Target, a Tat pathway signal sequence domain protein from Alphaproteobacteria: MRRRTALIGLALGGAALSMPRLVLAKTPEVYANSNNQLFNEGFDPVGYFTDGATVRGDASIATTYRGAIINFASESNRDTFLADPDTYFPRYGGYCAFAMAHNAIAPTVPEAWTIHTDGRLYLNFSLGVRDEWRKDPDGYIALADPNWPGILDR

Starting design, an 87-residue minibinder: MSKSEELMDRVFMALLSRAGLNKSKSSVLIYFWLRSPEIDFGMILRYNGKDISEEKIEKAIEELEEKVKEIMKEFGVDEGYEIEFEV

The site had two main parts. On the body of the target, Phe98, Ala99, Ala106, Phe125 and Val129 formed a nonpolar patch under the binder's first helix, while the binder's second strand made backbone hydrogen bonds to target Asn103 and Ile105. Near the target's N-terminus, the stretch from Arg2 to Ile8 paired with the binder's third strand. All structures and binding effects described here were computed, not measured.

## Design 1: W33Y

In the W33Y variant, the predicted interaction with the target was preserved. Trp33, on the binder's first strand, had rested against target Arg21, whereas the smaller tyrosine found no lasting partner. That contact appeared dispensable, and the starting design remained the template for further mutations.

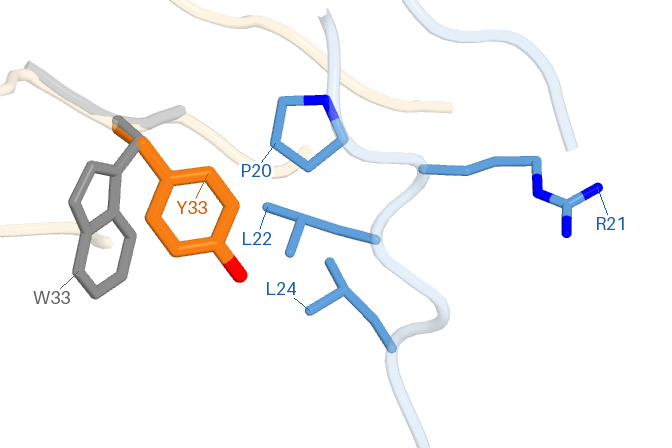
W33Y is shown with the old side chain in gray, the new one in orange, and target Pro20, Arg21, Leu22 and Leu24 in blue. Dashes in these pictures mark polar contacts in a single prediction; a bond that most other predictions lack is treated as absent in the text.

## Design 2: Y81F

Y81F was evaluated next, and the resulting binder was predicted to be about as tight as the template. Both aromatic residues at this third-strand position lay against target Ile8 and shared a backbone hydrogen bond with it, so neither interaction seemed to need the hydroxyl. The mutation was not kept.

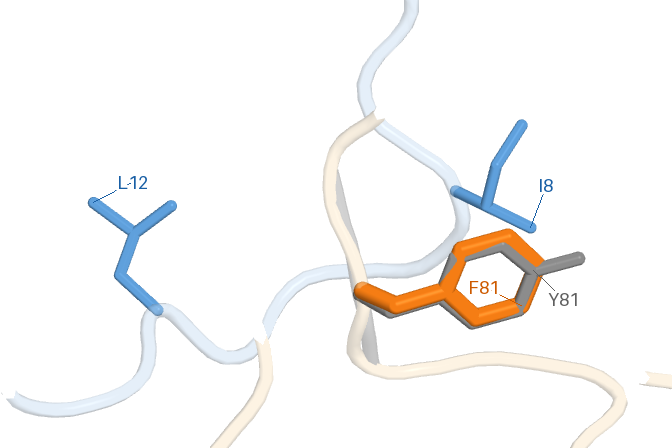
Y81F is shown with target Ile8 and Leu12.

## Design 3: W33R

W33R produced tighter predicted binding. The first-strand tryptophan had contacted target Arg21, but the arginine lay against target Leu22 instead. Tyrosine had also given up the Arg21 contact, without benefit, so that loss alone was an unlikely cause. The gain may have come from arginine's long aliphatic stem, which can meet a leucine while leaving its charge in water. This design became the template.

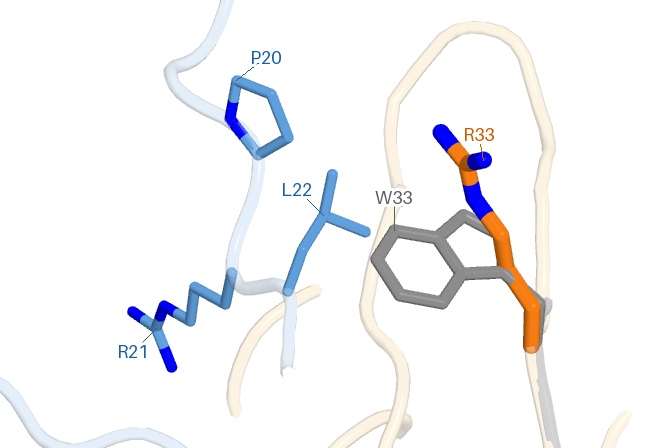
W33R is shown with target Pro20, Arg21 and Leu22.

## Design 4: G80D

When introduced into the new template, G80D had no appreciable effect on computed binding. The third-strand glycine had made a backbone hydrogen bond to target Ile8, which the aspartate only grazed, and binder Lys69 also lost contact with that isoleucine. This end of the strand pairing apparently tolerated some loosening. The template kept Gly80.

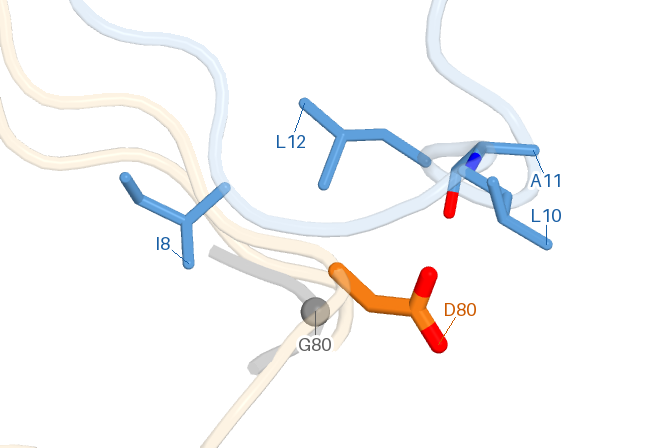
G80D is shown with target Ile8, Leu10, Ala11 and Leu12.

## Design 5: M8E

For M8E, the predicted change in binding was negligible. Met8, in the binder's first helix, had touched target Arg21 and Phe125. Glutamate stayed against the phenylalanine and formed a salt bridge with the arginine. Elsewhere, binder Pro37 gained a backbone hydrogen bond to target Leu17, and binder Ile44 reached target Ala25. The cost of partly burying a charge may have offset these additions, and the mutation was dropped.

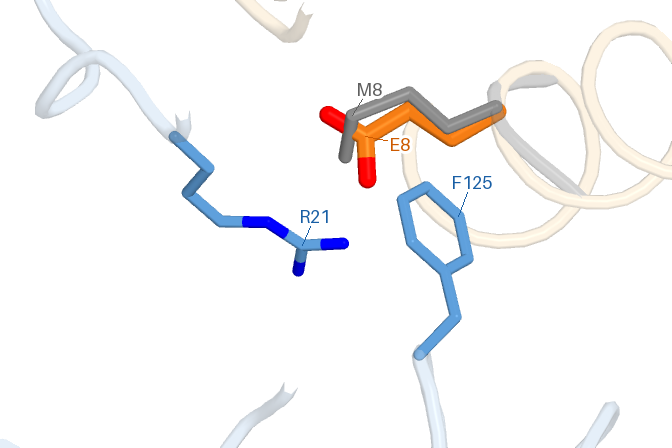
M8E is shown with target Arg21 and Phe125.

## Design 6: E5Q

In the E5Q variant, the modelled interaction kept about the same strength. The first-helix glutamate had no persistent target contact, while its neutral counterpart settled against target Ser126. That contact seemed to contribute little, and the template was unchanged.

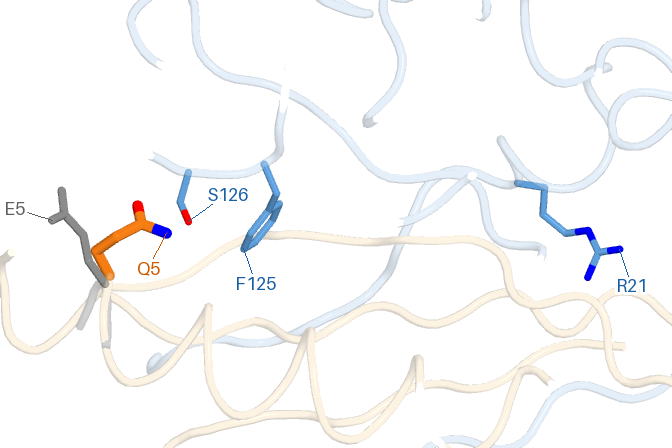
E5Q is shown with target Arg21, Phe125 and Ser126.

## Design 7: D40Y

Evaluation of D40Y gave a binder expected to hold the target about as tightly as the template did. On the second strand, tyrosine retained the aspartate's contact with target Pro20 and its backbone hydrogen bond to target Arg21, and it also reached target Leu22. Binder Glu84 gained a contact with target Arg3. The added packing brought no evident advantage, and Asp40 stayed in the template.

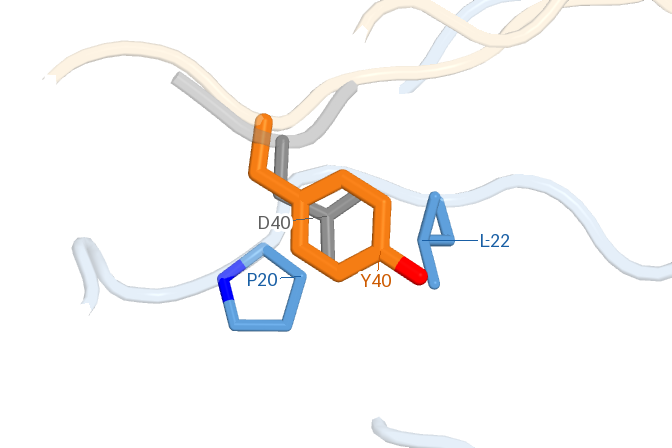
D40Y is shown with target Pro20 and Leu22.

## Design 8: S36N

S36N left predicted binding essentially unaltered. Neither serine nor asparagine engaged the target consistently from this first-strand position, in keeping with a neutral exchange of small polar residues. The mutation was not carried forward.

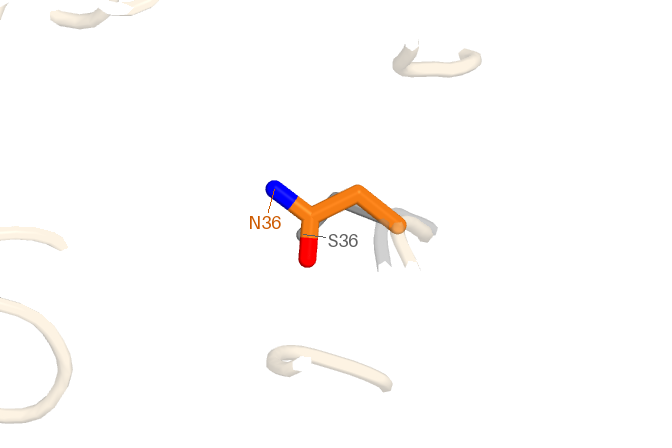
S36N is shown with the old binder overlaid on the new pose and no target residue near enough to draw.

## Design 9: F12L

Placed in the binder's first helix, F12L had little effect on computed binding. Phenylalanine had spanned target Cys96, Phe98, Ala99, Ala106, Phe125 and Val129, of which leucine reached only the last two. Binder Pro37 meanwhile gained a backbone hydrogen bond to target Leu17. Either a smaller hydrophobic residue sufficed or the new bond compensated; the contacts could not settle the matter. The template retained Phe12.

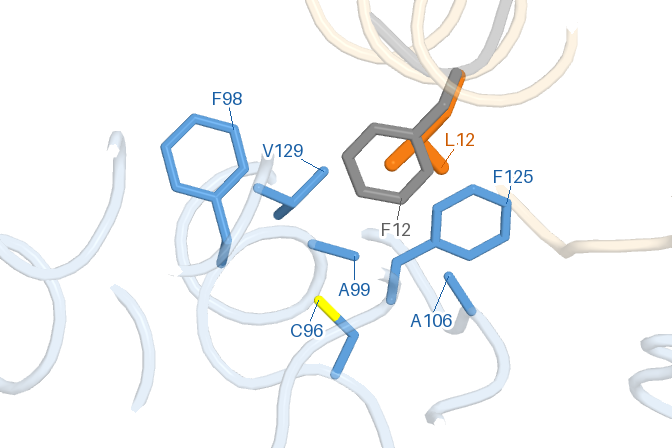
F12L is shown with target Cys96, Phe98, Ala99, Ala106, Phe125 and Val129.

## Design 10: L21K

For L21K, the predicted change in binding was an increase. Neither residue made a sustained target contact from this binder loop. Elsewhere, binder Asn48 gained a hydrogen bond to target Asn103, while binder Arg18 lost its hydrogen bonds to the backbone of target His102 and Asn103. These exchanges did not explain the gain, although lysine would be expected to suit a loop better than leucine if the position faces water. This design, carrying both W33R and L21K, became the template.

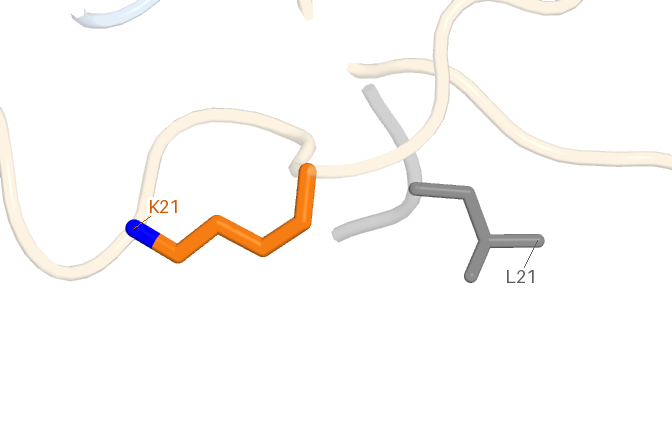
L21K is shown with no target residue close enough to draw.

## Design 11: I52V

In the I52V variant, predicted affinity was maintained. This binder loop residue had no regular contact with the target before or after it was shortened. The hydrogen bond from binder Asn48 to target Asn103 disappeared, suggesting that this bond alone had not accounted for the benefit of L21K. The mutation was set aside.

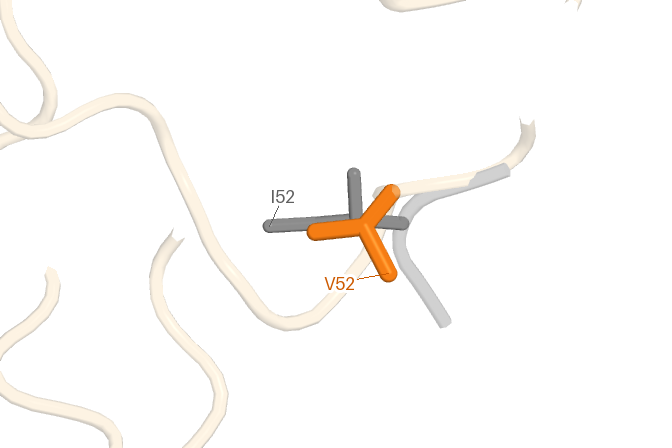
I52V is shown with no target residue within drawing range.

## Design 12: E65K

The charge reversal E65K gave a binder computed to be about as tight as the template. The second-helix glutamate had only brushed target Ala6, and lysine held no stable contact. The binder shifted on the target, its Met8 meeting target Arg4 and its Gly42 forming a backbone hydrogen bond to target Ala6. The altered arrangement offered no apparent advantage, and the template stood.

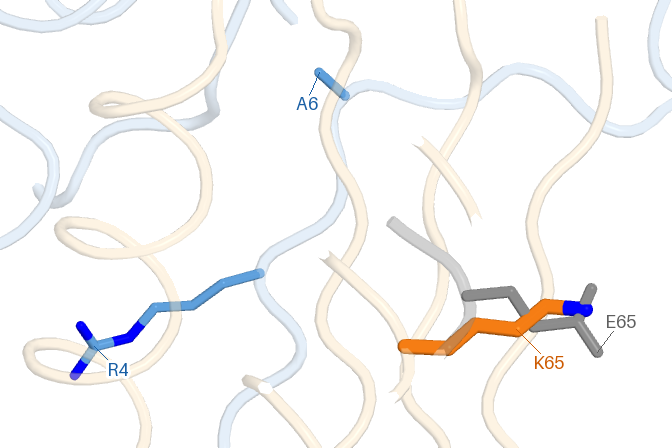
E65K is shown with target Arg4 and Ala6.

## Design 13: E84L

E84L produced much the same predicted binding. On the third strand, glutamate had made only marginal contact with target Arg4 and Thr5, whereas leucine packed against the threonine, whose methyl group can suit a nonpolar neighbor. The binder also moved on the target, making the local effect hard to isolate. The template kept Glu84.

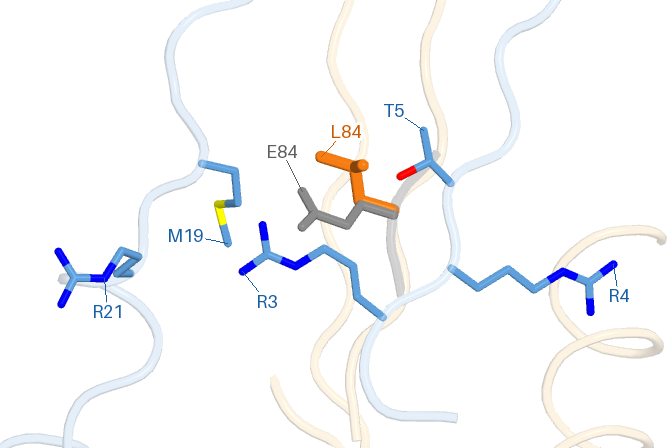
E84L is shown with target Arg3, Arg4, Thr5, Met19 and Arg21.

## Design 14: M43Q

When introduced into the second strand, M43Q impaired predicted binding. Both side chains lay against target Ala106, but an alanine methyl group offers no hydrogen-bond partner to replace the water that an amide sheds. The nearby polar network changed too. Binder Arg46 exchanged hydrogen bonds to target Asn103 and Asn147 for bonds to the backbone of target Gly150 and Ile151, and binder Asn48 lost its bond to target Asn103. Binder Glu54 gained a contact with target Arg2. The polarity mismatch, the rearranged network or both may have caused the decline, and Met43 remained in the template.

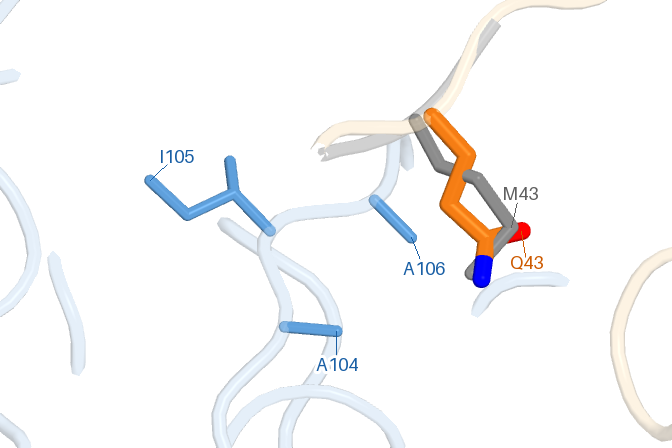
M43Q is shown with target Ala104, Ile105 and Ala106.

## Design 15: E62R

For E62R, there was no clear change in computed binding. The second-helix glutamate had no lasting partner on the target, and arginine only skimmed target Arg4, probably too lightly for the like charges to matter. Binder Glu54 gained a contact with target Arg2. The mutation was not adopted.

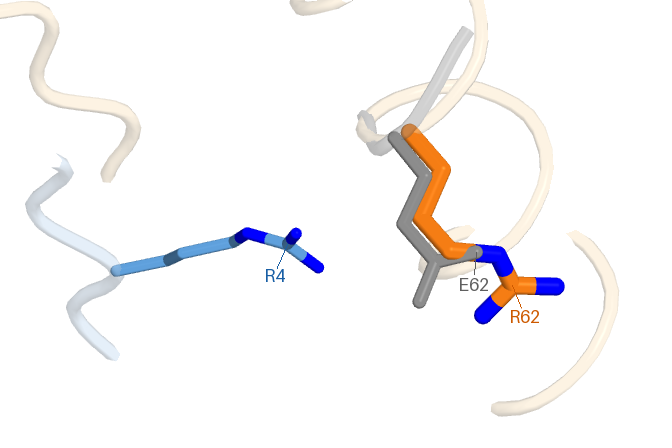
E62R is shown with target Arg4.

## Final design and target preferences

The best design combined W33R and L21K. It was predicted to bind far better than the starting design, and its interface was modelled with confidence.

Final sequence: MSKSEELMDRVFMALLSRAGKNKSKSSVLIYFRLRSPEIDFGMILRYNGKDISEEKIEKAIEELEEKVKEIMKEFGVDEGYEIEFEV

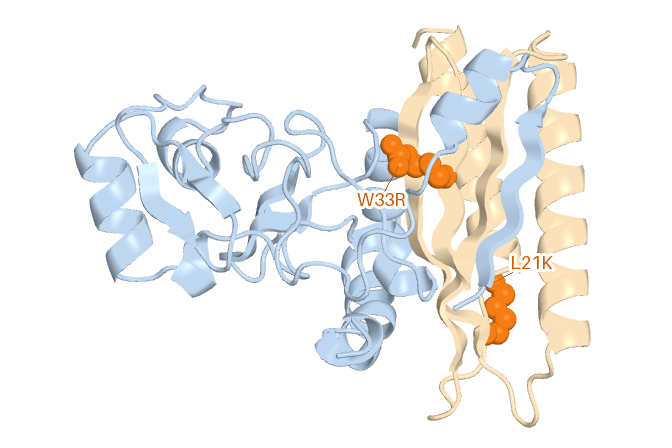
The final complex is shown with the target in pale blue, the binder in pale orange, and the side chains changed by W33R and L21K as orange spheres.

The predictions favored a binder with three contact regions. In its first helix, hydrophobic Met8, Phe12, Met13 and Leu16 covered the patch around target Phe98 and Phe125, and its Asp9 hydrogen-bonded to target Ser126, although glutamate at position 8 and leucine at 12 were each tolerated. In its second strand, Phe41, Met43 and Ile44 supplied nonpolar surfaces for target Phe125, Ala106 and Ile105, respectively. Beside them, binder Arg46 and Asn48, with loop residues Gly20 and Lys23, formed a hydrogen-bond network with target Asn103 and Asn147. In its third strand, Gly80, Tyr81 and Ile83 paired through the backbone with target Ile8 and Ala6, and either tyrosine or phenylalanine served at position 81.

The predictions also favored arginine at binder position 33 and lysine at 21, though neither held a persistent target contact in the final model. They gave no reward for the added salt bridge or for extra peripheral packing. The change they argued for avoiding was a polar amide at binder position 43, where nonpolar methionine was the better partner for target Ala106.